The target was a DUF4258 domain-containing protein from Candidatus Roizmanbacteria, possibly one domain of it: MKYVFTKHAKERMRLRKVSKDKVVDTIKNYESKALDDETENKIAFYKIWEKEQVLKVVTAQDRDKIRIITVHPISIKRLKNIKNLIEIK

The starting design was a 90-residue minibinder: QITLKKLKKEFYKIVKKKKKSIKDVKKLLKKSEKFQKKSKKEYEKKVAKNPDLEYEKEDFMDDLEDLVDSIFDLLYELQGGKGYEEVEYQ

Computed backbone of the complex, before any changes:
């Protein structure tokens, strides 16, 4: 699988100390995801990251590639307020 | 008055256009980033006075950041997808 890291996404990753390996792990082994009905092919992937935090990775599906739009470490309590959340468990 | 709802409407109007203006996207990005900085400061003051607003702040600021990031991504596409790294994983 090919992953595209834009300049903007890499700046967010550097600022938030998120490695490429962690991004790919979150996309492959997500615990939940959310589809954005208003923006085509955008998927946010969520996986427990650190104490009380979930890593949110926002992607665009682009044929045979996954483009990384941004990464957010967020509070785990935020998951219950996420629209269209699909849990894999 | 600028609101997150109005900024989202402006964004989706641009997305739906047959021909998209880089100038319009850059203008919206600057406007949205200014609003983001202002909103963060305002919410920090509100939460300091009422910690029960922490979840409202987090929801709002996360939604606003998603918008800002989407505007960046649209700009990236309109400028020919320059400045990216492609990595293959098994």
């Amino acid at each position: 699988m090919k992953y595209v890291f834009t300049k903007h996404a890499k700046e967010r990753m550097r600022l938030r100390k998120v490695s490429k390996d962690k991004v790919v792990d979150t996309i492959k082994n997500y615990e939940s995801k959310a589809l954005d009905d208003e923006t085509e092919n955008k998927i946010a992937f969520y996986k427990i990251w650190e104490k009380e935090q979930v890593l949110k990775v926002v992607t665009a599906q682009d044929r045979d590639k996954i483009r990384i739009i941004t990464v957010h470490p967020i509070s785990i309590k935020r998951l219950k307020n996420i629209k269209n959340l699909i849990e894999i468990k | 008055q600028i609101t997150l709802k109005k900024l989202k409407k402006e964004f989706y109007k641009i997305v739906k256009k047959k021909k998209k203006s880089i100038k319009d996207v850059k203008k919206l990005l600057k406007k949205s980033e200014k609003f983001q900085k202002k909103s963060k400061k305002e919410y920090e003051k509100k939460v300091a006075k009422n910690p029960d607003l922490e979840y409202e702040k987090e929801d709002f600021m996360d939604d606003l950041e998603d918008l800002v990031d989407s505007i960046f991504d649209l700009l990236y596409e309109l400028q020919g997808g320059k400045g990216y790294e492609e990595v293959e994983y098994q």

The site had two main parts. The binder's third helix presented acidic side chains to a basic target surface that included R12, R16, K56, R67 and R78, while its C-terminal strand paired with the target's first strand, from M1 to F5. Nothing here was measured: the structures and binding outcomes were all computed predictions. Each mutant was made from, and compared with, the best design so far, called the baseline.

## Mutant 1: D62W

Binder D62, in the third helix, formed salt bridges with target K56 and R78. Replacing it with tryptophan lowered predicted affinity. The ring lay against target I74 and R78, but this packing apparently could not make up for the lost charge pairing.

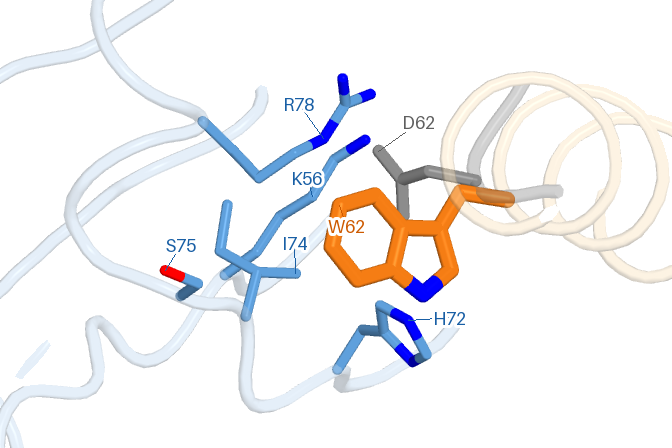
D62W near target K56, I74 and R78, with the old side chain gray, the new one orange and target residues blue. Each close-up shows one of several predicted models, with close polar atoms joined by dashes; some don't hold up in repeat predictions, and the text doesn't count them.

## Mutant 2: Y12P, E77D, E88L

Binder Y12 hydrogen-bonded to target E38, E77 paired with target R67, and E88 grazed target M1 and K2. The triple mutant ranked worse. D77 kept the salt bridge and L88 remained peripheral, but P12 lost contact and may have distorted the first helix.

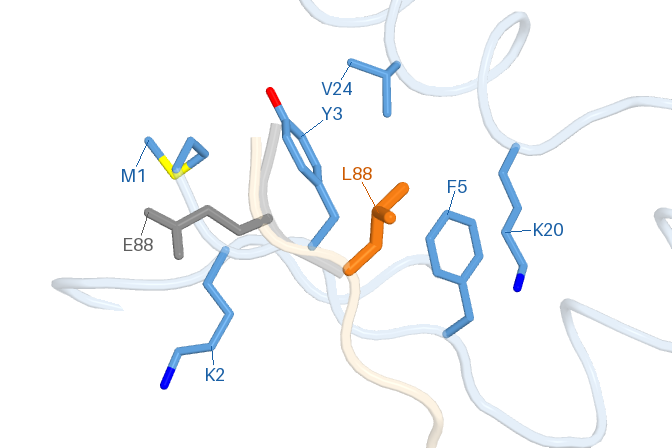
E88L near target M1, K2 and Y3.

## Mutant 3: D62A, E77Y, E85K

All three binder acids formed salt bridges: D62 with target K56 and R78, E77 with target R67, and E85 with target K10 and K20. Computed binding went down sharply. The binder could not be placed reliably, perhaps because its charge no longer complemented the basic site.

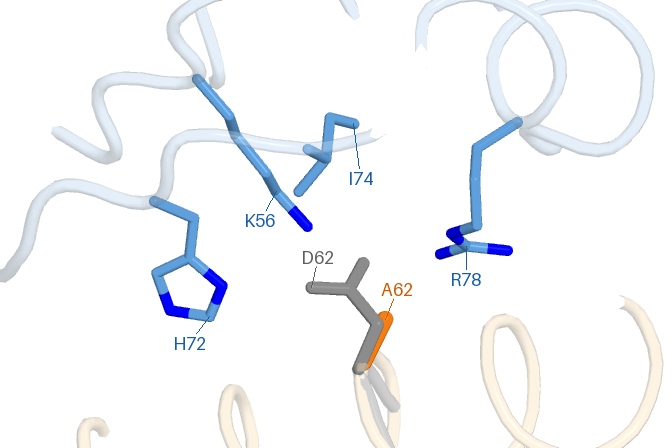
D62A near target K56 and R78, with the mutant superimposed on the baseline pose.

## Mutant 4: Y76E

Binder Y76, late in the third helix, rested against target T6 and R67. Glutamate increased predicted affinity, and this mutant became the baseline. E76 only brushed target K7, so direct contacts did not explain the gain, though a long acidic side chain may have suited the positive surroundings.

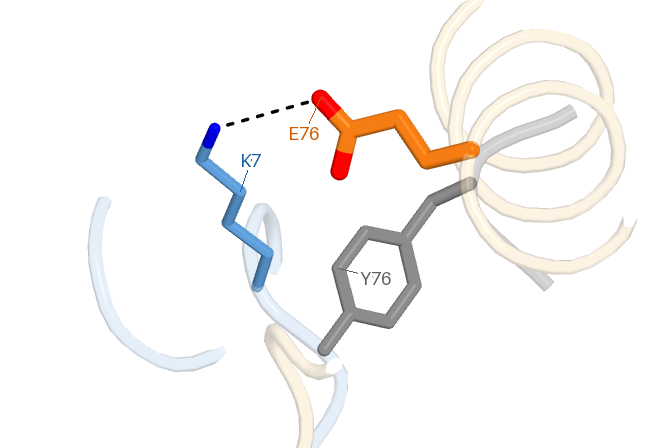
Y76E near target K7, with the old binder superimposed on the new pose.

## Mutant 5: D62A, D73E

Binder D62 now touched target H72 and paired with target R78, while D73 hydrogen-bonded to target T6. The double mutant ranked far worse. No dependable binding arrangement emerged, and the effect of removing one acid could not be separated from that of lengthening the other.

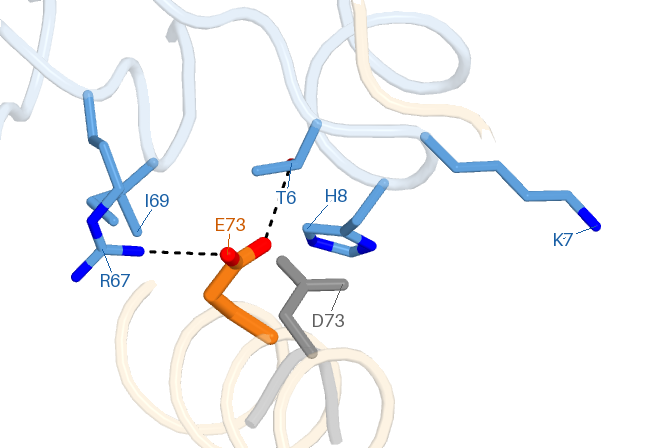
D73E near target T6, R67 and I69.

## Mutant 6: Y84M

Binder Y84, in the loop before the strand, leaned on target V4. Methionine left predicted affinity essentially unchanged and was not kept. It touched target T6 as well as V4, suggesting that a flexible nonpolar chain could stand in for the ring.

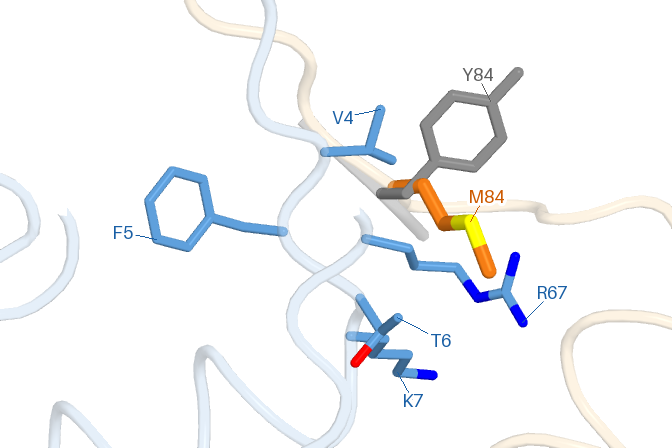
Y84M beside target V4 and T6.

## Mutant 7: D73H

The third-helix residue D73 hydrogen-bonded to target T6. With histidine there, predicted affinity decreased greatly. H73 lay against target I69 without that hydrogen bond, and new contacts elsewhere did not compensate. A small acid probably fitted better so close to target R67.

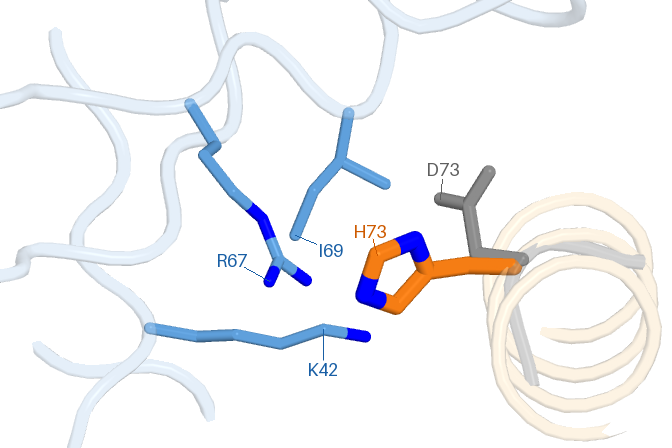
D73H near target K42, R67 and I69, with the old binder superimposed on the new pose.

## Mutant 8: E85W, E88Q

On the binder strand, E85 bonded to the backbone of target F5 and paired with target K20, while E88 skimmed target M1 and K2. The mutations were predicted to weaken binding substantially. W85 kept the backbone bond and contacted target F5, K10 and K20; Q88 stayed marginal. The lost salt bridge was the likelier cause, although neither mutation was tested alone.

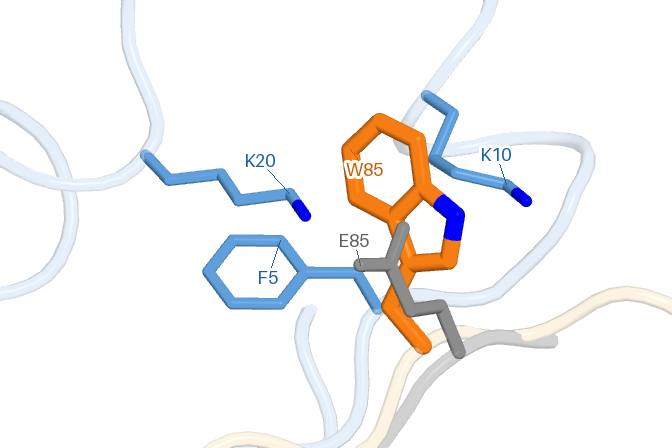
E85W among target F5, K10 and K20.

## Mutant 9: D66L, D69N

Midway along the third helix, D66 hydrogen-bonded to target H72, and D69 touched target H8 and paired with target R12. Computed binding went down steeply. L66 met target V58 and N69 hydrogen-bonded to target T70, but the salt bridge was gone. Neutral contacts seemed poor substitutes for charge here.

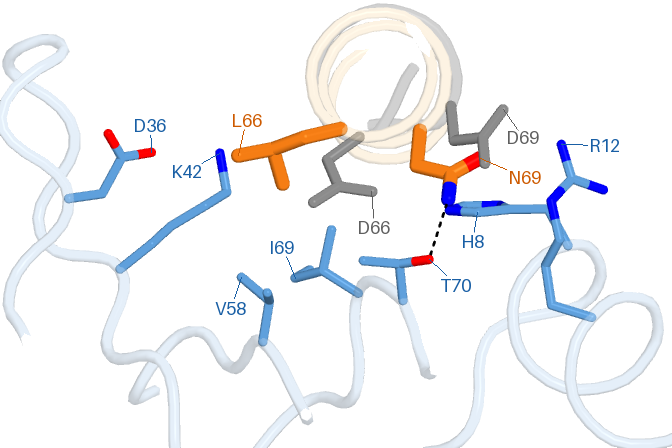
D66L and D69N near target H8, R12, V58 and T70.

## Mutant 10: D62N, D69L, Y84K

Binder D62 and D69 paired with target R78 and R12, respectively, and Y84 touched target V4. Predicted affinity was much lower after these mutations. N62 and L69 retained packing but lost the salt bridges, and K84 brought positive charge near target R67. Lost attraction and added repulsion may both have contributed.

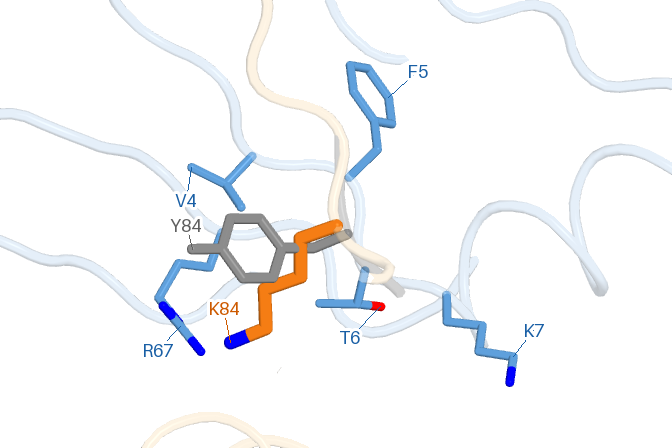
Y84K near target V4 and R67.

## Mutant 11: D66E

Binder D66, hydrogen-bonded to target H72, was lengthened by one methylene group. Computed binding went up, and D66E joined the baseline. E66 formed salt bridges with target K42 and K56, suggesting that the extra reach placed its charge better. Binder E65 and E76 also gained hydrogen bonds to target H72 and T6, respectively.

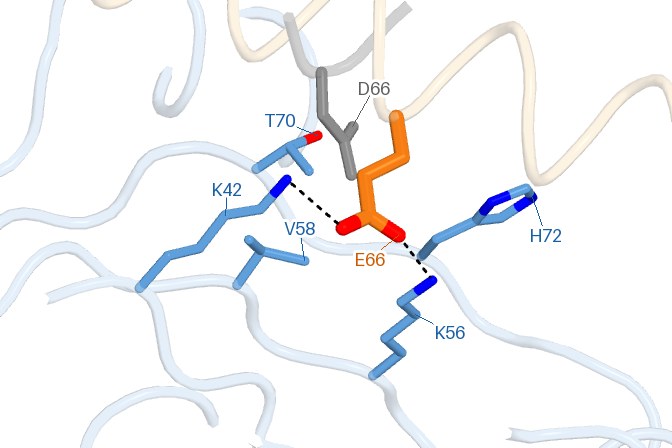
D66E among target K42, K56 and H72.

## Mutant 12: Q1G

The binder's N-terminal Q1 made no lasting contact with the target. The glycine mutant ranked about the same, and the baseline was retained. G1 was equally uninvolved, as expected for a position away from the site.

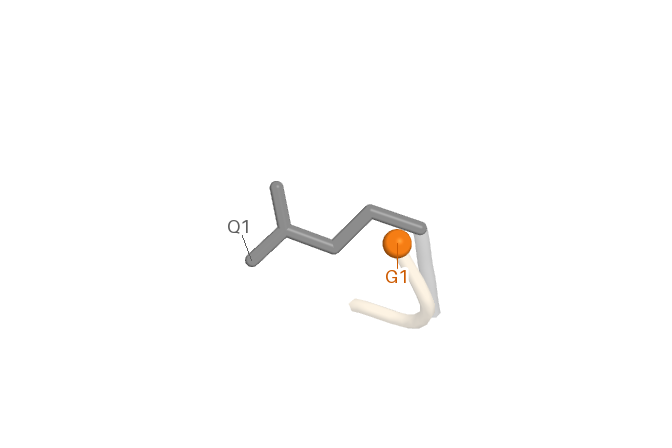
Q1G, with no target residue close enough to draw.

## Mutant 13: Y55D, F72Y

In the third helix, Y55 had no persistent target partner, and F72 rested on target H8. Together the mutations were predicted to strengthen binding, and both were carried forward. Y72 kept the histidine contact, while D55 grazed target K77. Added negative charge may have helped, but neither mutation could be credited separately.

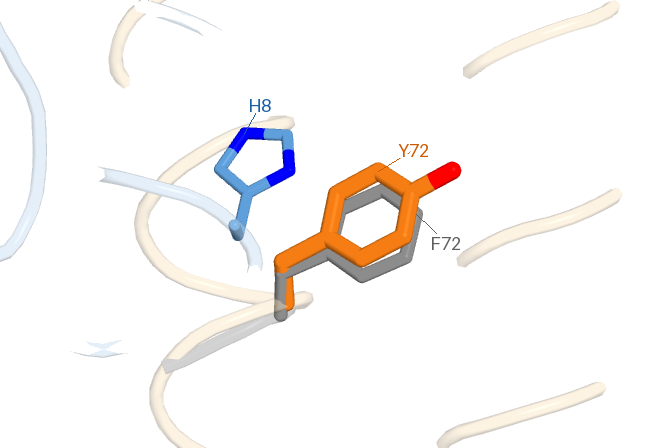
F72Y beside target H8.

## Mutant 14: F11Y, Y84M, E88D

Binder F11 lacked a stable contact, Y84 now touched target V4, T6 and R67, and E88 lay against target K2. This mutant ranked better and became the baseline. Y11 brushed target K42, M84 kept the same partners, and D88 scarcely reached target M1 and K2. Elsewhere, binder Y12, E66 and E76 gained packing against target T39, V58 and T6, respectively. Since Y84M alone had been neutral, the gain may have depended on the other mutations or the altered baseline.

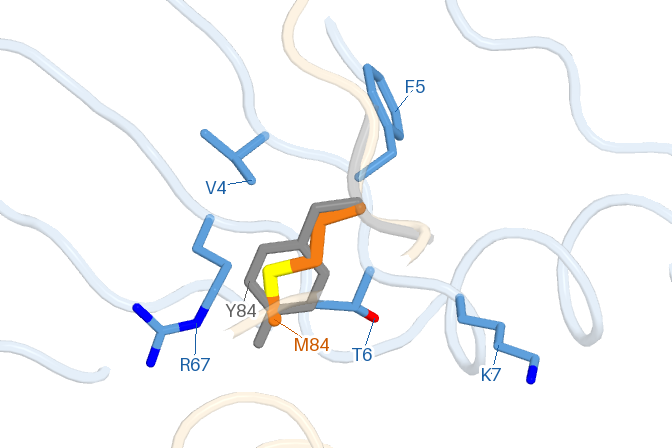
Y84M among target V4, T6 and R67.

## Mutant 15: D62Q, D88I

Binder D62 sat against target H72, and D88 lightly touched target M1 and K2. Predicted affinity decreased. Q62 hydrogen-bonded to target R78 and I88 remained peripheral, while binder D59 lost its hydrogen bond to target N81 and E86 its salt bridge to target K65. Those losses, or the reduced negative charge, may have been responsible.

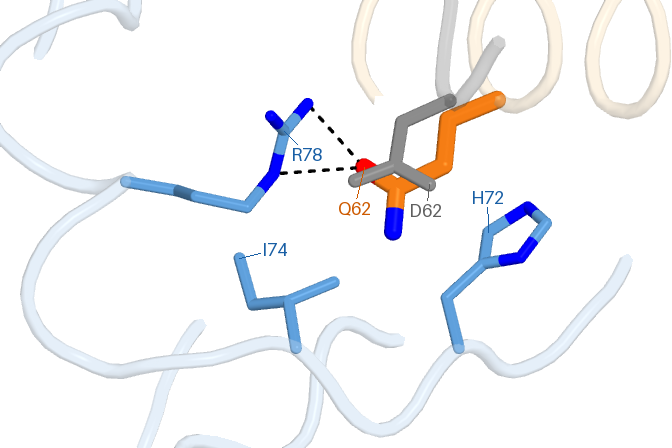
D62Q near target H72, I74 and R78.

## Mutant 16: Y12A

From the first helix, binder Y12 hydrogen-bonded to target D36 and nestled against the target loop at D36, E38 and T39. Truncating it lowered predicted affinity. A12 hardly reached target E38, and binder K16 lost its salt bridge to that residue, suggesting that the tyrosine had anchored this patch.

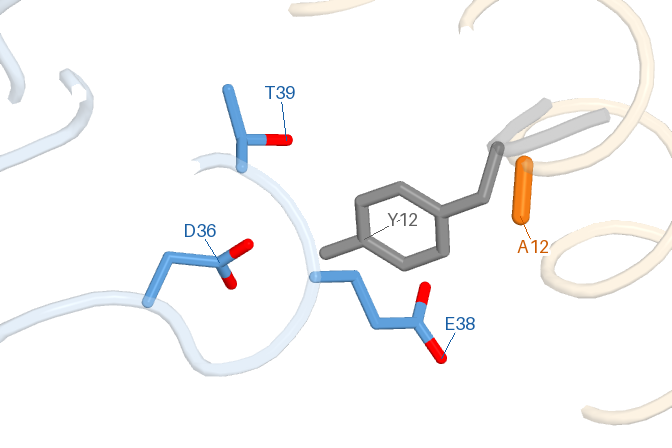
Y12A near target D36, E38 and T39.

## Mutant 17: D62L, V87I

Binder D62 touched target H72, while V87 bonded to the backbone of target Y3 and rested on target F5. The pair of mutations ranked worse. Those contacts survived, with L62 also reaching target I74 and I87 target K20. As with D62W, extra packing apparently failed to replace an acid, though V87I may have contributed.

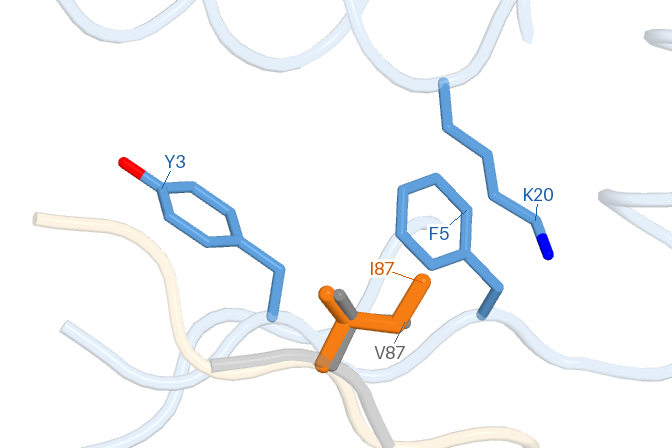
V87I among target Y3, F5 and K20.

## Mutant 18: E76D

Binder E76 by now lay against target T6 and K7 and hydrogen-bonded to the backbone of target K7 and H8. Computed binding went down with aspartate. D76 only skimmed target T6 and K7, and binder M84 and E86 lost some packing. Because the charge was unchanged, the shorter reach was the likely cause.

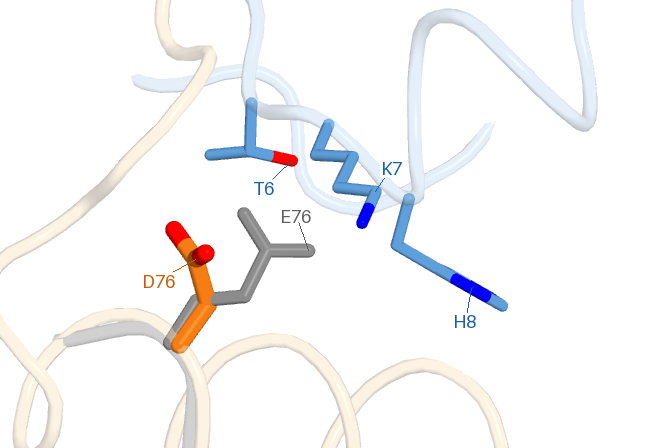
E76D near target T6, K7 and H8.

## The final design and the target's preferences

Mutant 14 was the best overall and ranked far better than the start. It carried F11Y, Y55D, D66E, F72Y, Y76E, Y84M and E88D, and its interface was predicted with confidence.

Its sequence was: QITLKKLKKEYYKIVKKKKKSIKDVKKLLKKSEKFQKKSKKEYEKKVAKNPDLEDEKEDFMDDLEELVDSIYDLLEELQGGKGMEEVDYQ

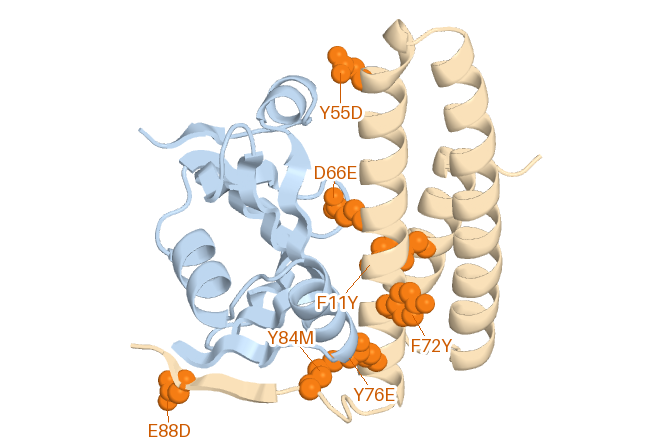
The final complex, with the target pale blue, the binder pale orange and side chains that differ from the start as orange spheres.

The predictions favored an acidic binder helix, with D59, E65 and D69 facing target R78, R16 and R12, respectively, and D73 and E77 facing target R67. They also favored aspartate at binder position 62, where every replacement ranked worse, though only tryptophan was tested alone. Length mattered as well as charge: glutamate outranked aspartate at binder position 66, reaching target K56, and at 76, reaching the backbone at the start of a target helix.

Beyond that helix, the favored design paired binder E85, V87 and Y89 with the target's first strand, kept the acid at 85 beside target K10 and K20, and set Y12 against the loop around target D36. Binder position 72 accommodated phenylalanine or tyrosine, and 84 tyrosine or methionine. The predictions disfavored mutants that traded interface acids for neutral or bulky side chains, removed the ring at binder position 12, or brought lysine near the target's basic residues.